# Nanobody swaps against a Deinococcus RusA family nuclease

A tryptophan in a loop is the only aromatic residue at this site, where charged side chains mix with small hydrophobic ones. The target is a RusA family crossover junction endodeoxyribonuclease from Deinococcus, and the binder is a 114-residue nanobody.

Target sequence: MQTNDVIFEMVLPRRPVSYNARGRPGYRRWKDYIINHAKILWRESILEGSDYYFQIIYICHENPVDVDNIIKGVQDALVGVLYADDVNISDISAHRRFTSEKIIIEELPDKLRNELDNRQQMADTVYFRLCKSRGIGSFT

Starting nanobody: QVQLVESGGGLVQAEGSLRLSCLVSGDDFDDAVLGWYRQAPGKQREFVARIFSDGDPAYADSVRGRFTISKDNSKKTLYLQMGSLQPEDTAVYYCRLIYDGSYWGQGTQVTVSS

Folding the sequences together gives this model.
Amino acid sequence: MQTNDVIFEMVLPRRPVSYNARGRPGYRRWKDYIINHAKILWRESILEGSDYYFQIIYICHENPVDVDNIIKGVQDALVGVLYADDVNISDISAHRRFTSEKIIIEELPDKLRNELDNRQQMADTVYFRLCKSRGIGSFT
Amino acid sequence: QVQLVESGGGLVQAEGSLRLSCLVSGDDFDDAVLGWYRQAPGKQREFVARIFSDGDPAYADSVRGRFTISKDNSKKTLYLQMGSLQPEDTAVYYCRLIYDGSYWGQGTQVTVSS
């Protein structure tokens, strides 16, 4: 994914909360955290188009939240910030890696790499970005 | 089941002021992101201002400093205070509610004469 294709990206240097916890105060605080930081970075009109690609990278220590349970919560938090409805996301990728793994730093998005380099103590970290979708052939 | 009704449009002279209102029926007002858009003849609908559920506003560059968006949760009403109006502000103004999808009002005409 080339950087000139990125519409919006964000690093959340904390442990995500599972979508399975929706309705609990911790889940609401997680969504509010995302909303409050995203609206500072995106002051523009919401996106009116469709066919967006959402990518999430979860760097974790132990006992991770299942990666598929962090997607919906982040996408829902961005409703009203980036877009009116997350139905416009047509492509999704989600990646979980442990801090104990060898991670090829050059392959990470710059914002995630910078966060990991600058922190001597790596907490759980979530990175996401929104891009324009590509043709289905690029995924096959 | 959400309905949005704009009011307060009209004819006003350049440099004048006008206040638009949008009454929202339905349950989502307090938690929604609310906004104003406008469409001039022959142009695409464009963003004017939005207000997040916590009251934080954002503005298009063309109206920043001249327009103020606000809301009253108890009255379920969204407002747009428009000042220093210019002829290029002439448009149909629409309110919008965003809460898992979006809802639009029917619009109110604002005409700014020179």

All structures and outcomes here are computed predictions, with no experiment to confirm them. Numbering runs sequentially along each chain and follows no antibody scheme. Each mutant is built on the baseline, the best design up to that point.

## D31S+V33I

In the binder's CDR1, D31 has no stable contact and V33 rests on target G80. The mutant is expected to be a stronger binder, and both swaps enter the baseline.

S31 stays free, while I33 grazes target I35, V79, G80 and V81. The pose shifts: binder F47 moves from target S45 to I46, and binder F52 reaches target I35. Binder R50 settles against target V81 but loses its hydrogen bonds to the W42 and E44 backbone. The larger isoleucine may reseat the nanobody, though neither swap is tested alone.

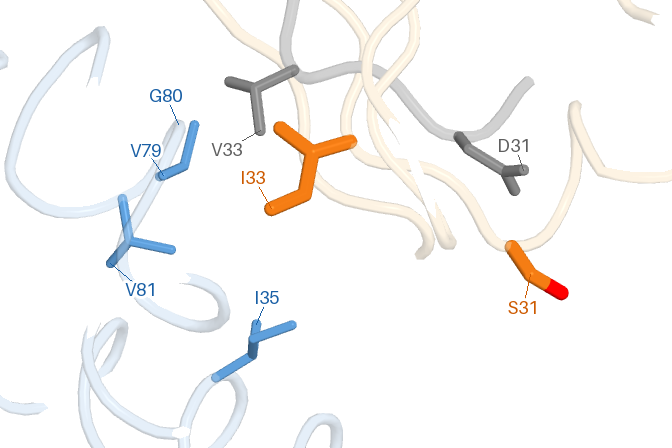
V33I and D31S, with old side chains in gray, new ones in orange, and target I35, V79, G80 and V81 in blue. Throughout, dashed lines are the polar contacts of just the one model drawn; the discussion ignores those that don't recur across predictions.

## R50L+Y99D

R50 in CDR2 hydrogen-bonds to the backbone of target G80 and V81. Y99 in CDR3 lies against target R28 and bonds through its own backbone to R28 and K31. A much weaker binder is expected, so the baseline stays.

No reliable pose emerges. Leucine's side chain cannot donate hydrogen bonds and aspartate lacks tyrosine's broad ring, so either loss could be responsible.

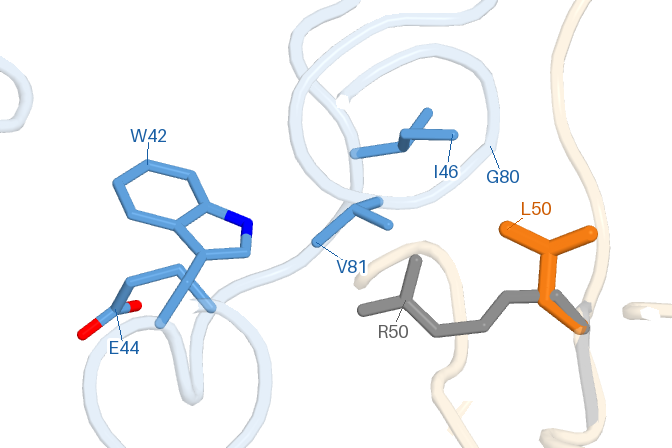
R50L laid onto the baseline pose, beside target W42, E44, I46, G80 and V81.

## P57T

P57 in CDR2 has no lasting target contact in the current baseline. With threonine there, the nanobody is expected to be a weaker binder, and proline stays.

T57 makes no stable contact either, so contacts do not explain the result. Proline's rigidity may help shape the loop.

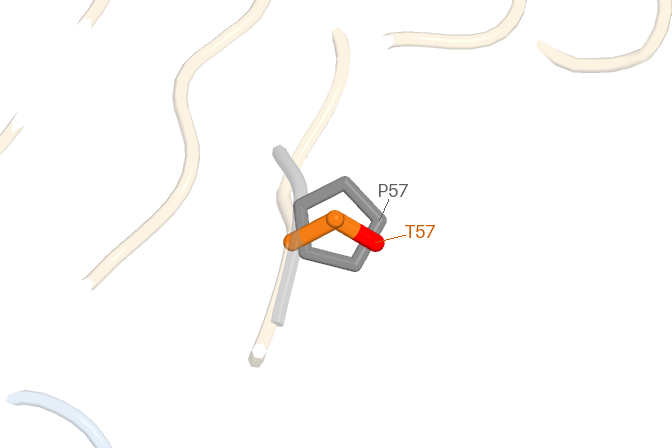
P57T, with no target residue close enough to draw.

## A58G

The neighboring binder residue, A58, also lacks a consistent partner on the target. This swap is expected to give a stronger binder and joins the baseline.

G58 gains no contact, and binder R50 stops leaning on target V81 while keeping its hydrogen bonds. Nothing there explains the gain, although glycine's small size or backbone freedom might let CDR2 sit more comfortably.

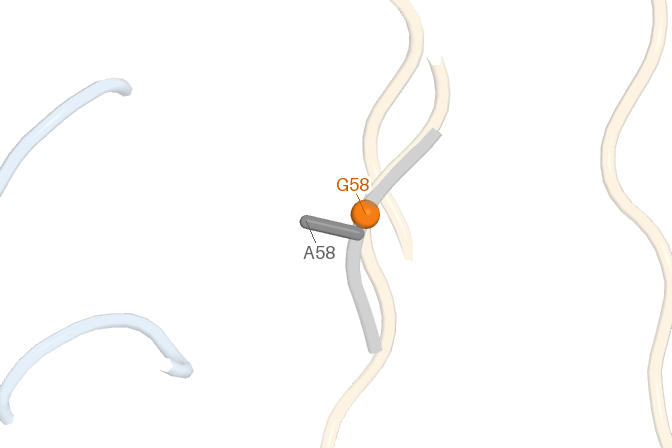
A58G, with no target residue within drawing distance.

## I33T+I98L

Binder I33 now rests on target I35, and I98 in CDR3 on target V79. The mutant is expected to be a far weaker binder and is dropped.

T33 loses its hold, while L98 still meets V79. The pose shifts, bringing binder Y37 and F47 to target A84 but breaking the bond from binder R50 to target V81 and the salt bridge from binder D56 to target R43. Lost hydrophobic bulk at 33 or altered branching at 98 could be the cause.

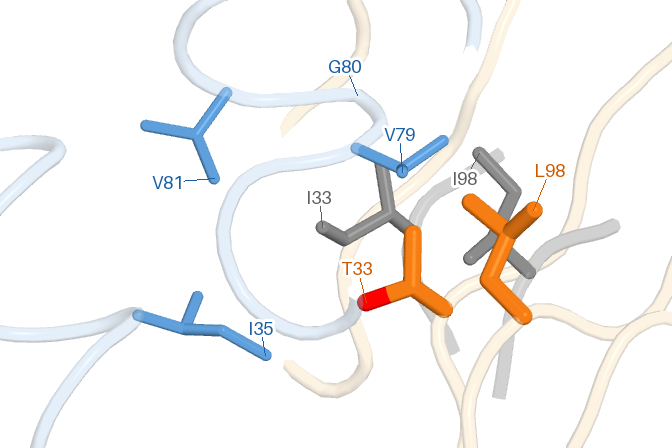
I33T and I98L near target I35, V79, G80 and V81.

## F52L+I98V

F52 in CDR2 spans target I35, K39 and V81, and binder I98 contacts target V79. Shrinking both is expected to make a much weaker binder, and neither swap is kept.

L52 retains only K39, and V98 just brushes target D76 and V79. The nanobody shifts and finds other contacts, but its I33 leaves target I35. The smaller side chains probably fill the hydrophobic patch less well.

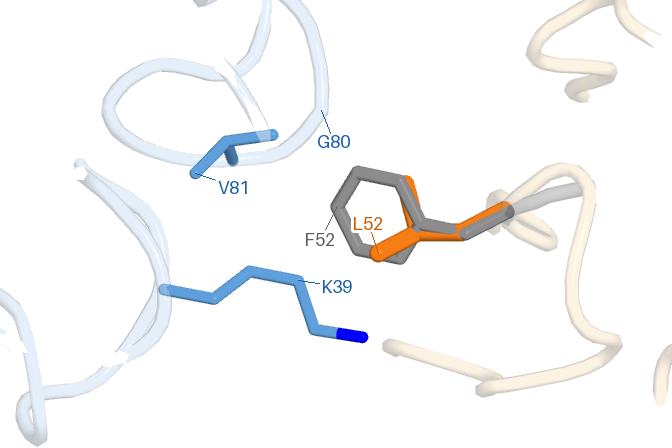
F52L with the old binder laid onto the new pose, beside target K39, G80 and V81.

## D56F+D100G

Binder D56 and D100 form salt bridges with target R43 and R28, respectively. The prediction is a much weaker binder, leaving the baseline unchanged.

F56 lies against target K39, G100 only skims target R28 and K31, and binder Y99 loses its backbone bonds to those same residues. The new packing apparently cannot replace the charge pairing.

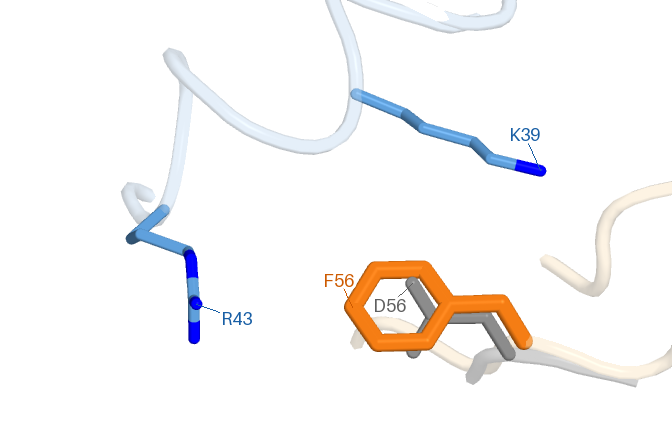
D56F beside target K39 and R43.

## D56Y+D100F

The same binder aspartates, paired with target R43 and R28, both become aromatic. This mutant is also expected to be a far weaker binder and is set aside.

Y56 makes glancing contact with target K39 and R43, F100 rests on target Y27 and R28, and binder Y99 loses its backbone bond to R28. Together with the previous mutant, this suggests that the arginines favor acidic partners, without showing which bridge matters more.

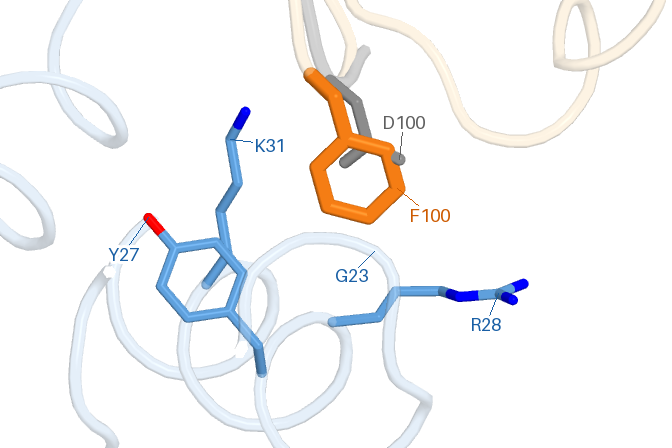
D100F among target G23, Y27, R28 and K31.

## R50L+Y99I

Binder R50 bonds to the backbone of target G80 and V81, while binder Y99 engages target R28 and K31. With both made aliphatic, a much weaker binder is expected, and the baseline holds.

The nanobody cannot be placed with confidence. R50L fares badly with either an acidic or a hydrophobic residue at 99, which points toward the arginine, but both mutants also lose the tyrosine.

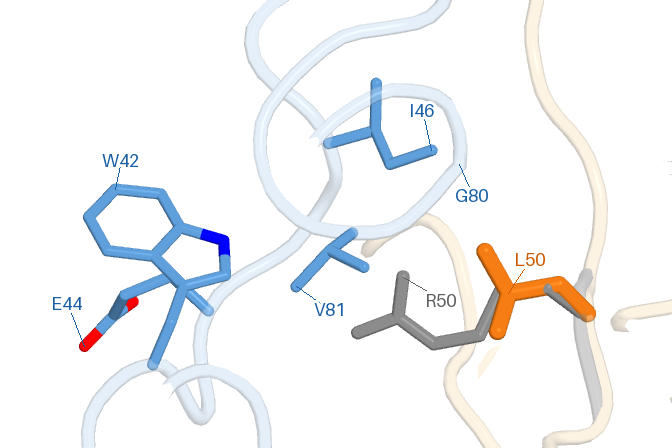
R50L superimposed on the baseline pose, with target W42, E44, I46, G80 and V81.

## F52I

The ring of binder F52 covers target I35, K39 and V81. This swap alone is expected to produce a far weaker binder, so phenylalanine remains.

The pose becomes uncertain. Because isoleucine is also hydrophobic, the ring's reach and flat shape are probably what suit this patch.

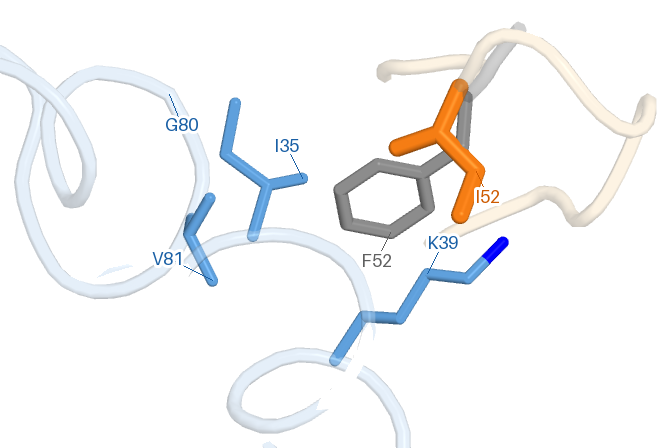
F52I laid onto the baseline pose, near target I35, K39, G80 and V81.

## I33K+D100H

Binder I33 touches target I35, and binder D100 pairs with target R28. The mutant is expected to be a much weaker binder and goes no further.

No dependable pose is found. Lysine would bring charge into a hydrophobic patch, and histidine would leave R28 without its acidic partner; either could hurt.

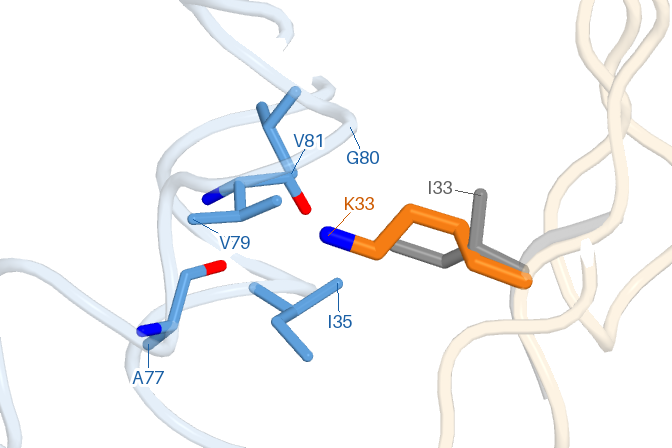
I33K placed on the baseline pose, with target I35, A77, V79, G80 and V81.

## S31D+G58N

Neither S31 nor G58 of the binder holds a steady contact, and the first swap restores the starting residue. The pair is expected to yield a weaker binder and is not carried forward.

D31 remains free, while N58 hydrogen-bonds to the backbone of target R43 and E44, and binder R50 regains its packing against target V81. These added contacts do not explain the decline. A preference for glycine at 58 would fit both this result and A58G, though D31 may contribute.

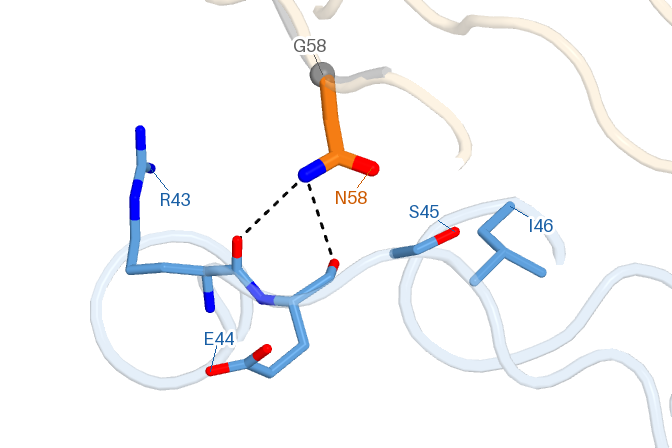
G58N beside target R43, E44, S45 and I46.

## R50T+F52Y

Binder R50 bonds to the target backbone at G80 and V81, and binder F52 sits on target I35, K39 and V81. A far weaker binder is expected, so the baseline stands.

The prediction settles on no trustworthy pose. Threonine is probably too short to replace arginine's bonds, and the effect of tyrosine's hydroxyl cannot be separated from that loss.

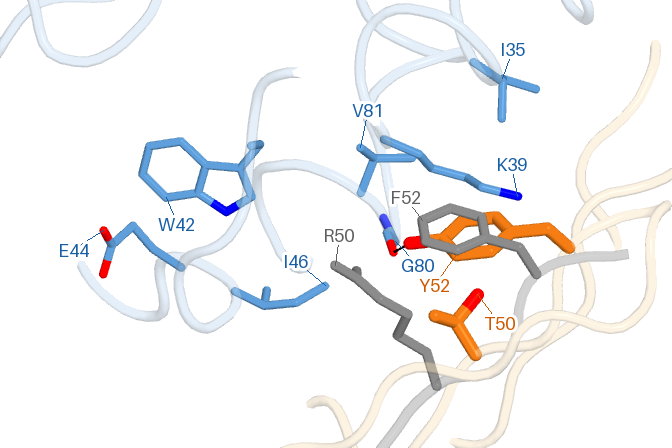
R50T and F52Y with target I35, K39, W42, E44, I46, G80 and V81.

## R50T+F52L

Threonine again replaces the binder arginine that holds target G80 and V81, while leucine replaces the ring over target I35, K39 and V81. This combination, too, is expected to be a much weaker binder and is discarded.

Its placement is unresolved. The loss of hydrogen bonding and of aromatic packing may both contribute.

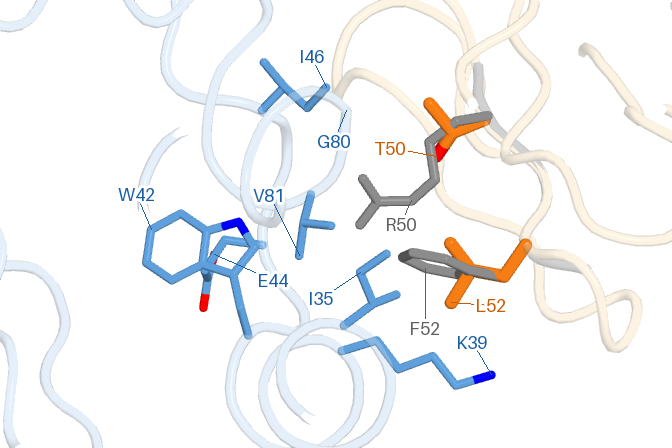
R50T and F52L laid onto the baseline pose, near target residues including I35, K39, G80 and V81.

## I33N+R50Y

Binder I33 leans on target I35, and binder R50 reaches the backbone of target G80 and V81. The expectation is a far weaker binder, and neither swap is adopted.

There is no reliable pose to inspect. Asparagine is likely a poor partner for I35, and tyrosine, though large, lacks arginine's charge and array of donors.

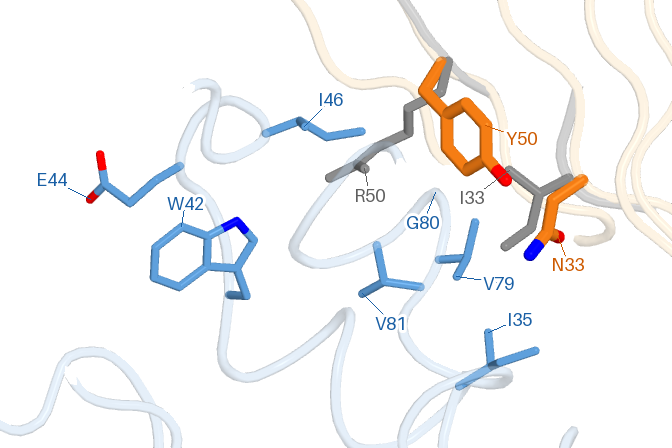
I33N and R50Y laid onto the baseline pose, near target residues including I35, W42, G80 and V81.

## The resulting design and what the target favors

The best design is D31S+V33I+A58G. It has a confidently predicted interface and is expected to be a much stronger binder than the starting nanobody.

Final sequence: QVQLVESGGGLVQAEGSLRLSCLVSGDDFDSAILGWYRQAPGKQREFVARIFSDGDPGYADSVRGRFTISKDNSKKTLYLQMGSLQPEDTAVYYCRLIYDGSYWGQGTQVTVSS

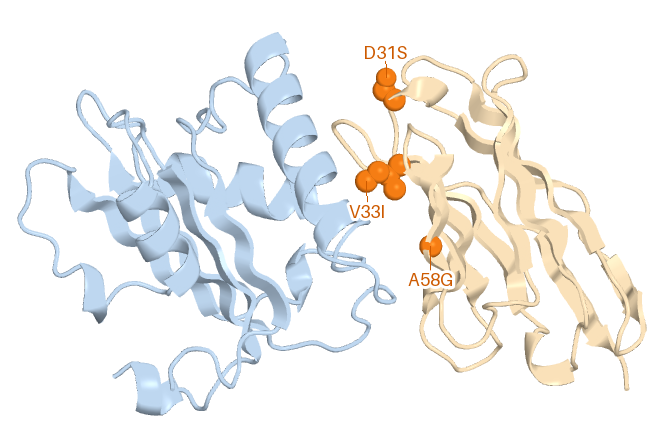
The whole final complex, with the target in pale blue, the binder in pale orange and side chains that differ from the start as orange spheres.

The predictions favor a hydrophobic center on the binder: F52 over target I35, K39 and V81, I33 against target I35, and I98 against target V79. Of these, only F52 is tested alone. Alongside them, a long hydrogen-bond donor, binder R50, suits the target backbone at G80 and V81. Every mutant lacking it loses a reliable pose, although each carries a second swap.

Around this center, the predictions favor acids facing the target's basic residues, with binder D54, D56 and D100 meeting K39, R43 and R28, respectively. Binder Y99 adds packing and backbone bonds around target R28 and K31. Binder F47 contacts target I46 and E48, and binder R96 bonds to target A84, but like D54 they are untested. Proline at binder position 57 and glycine at 58 are preferred, perhaps for loop shape.

The predictions argue against replacing R50, exchanging F52 for an aliphatic residue, putting polar or charged side chains at 33, or trading the salt bridges for aromatic bulk.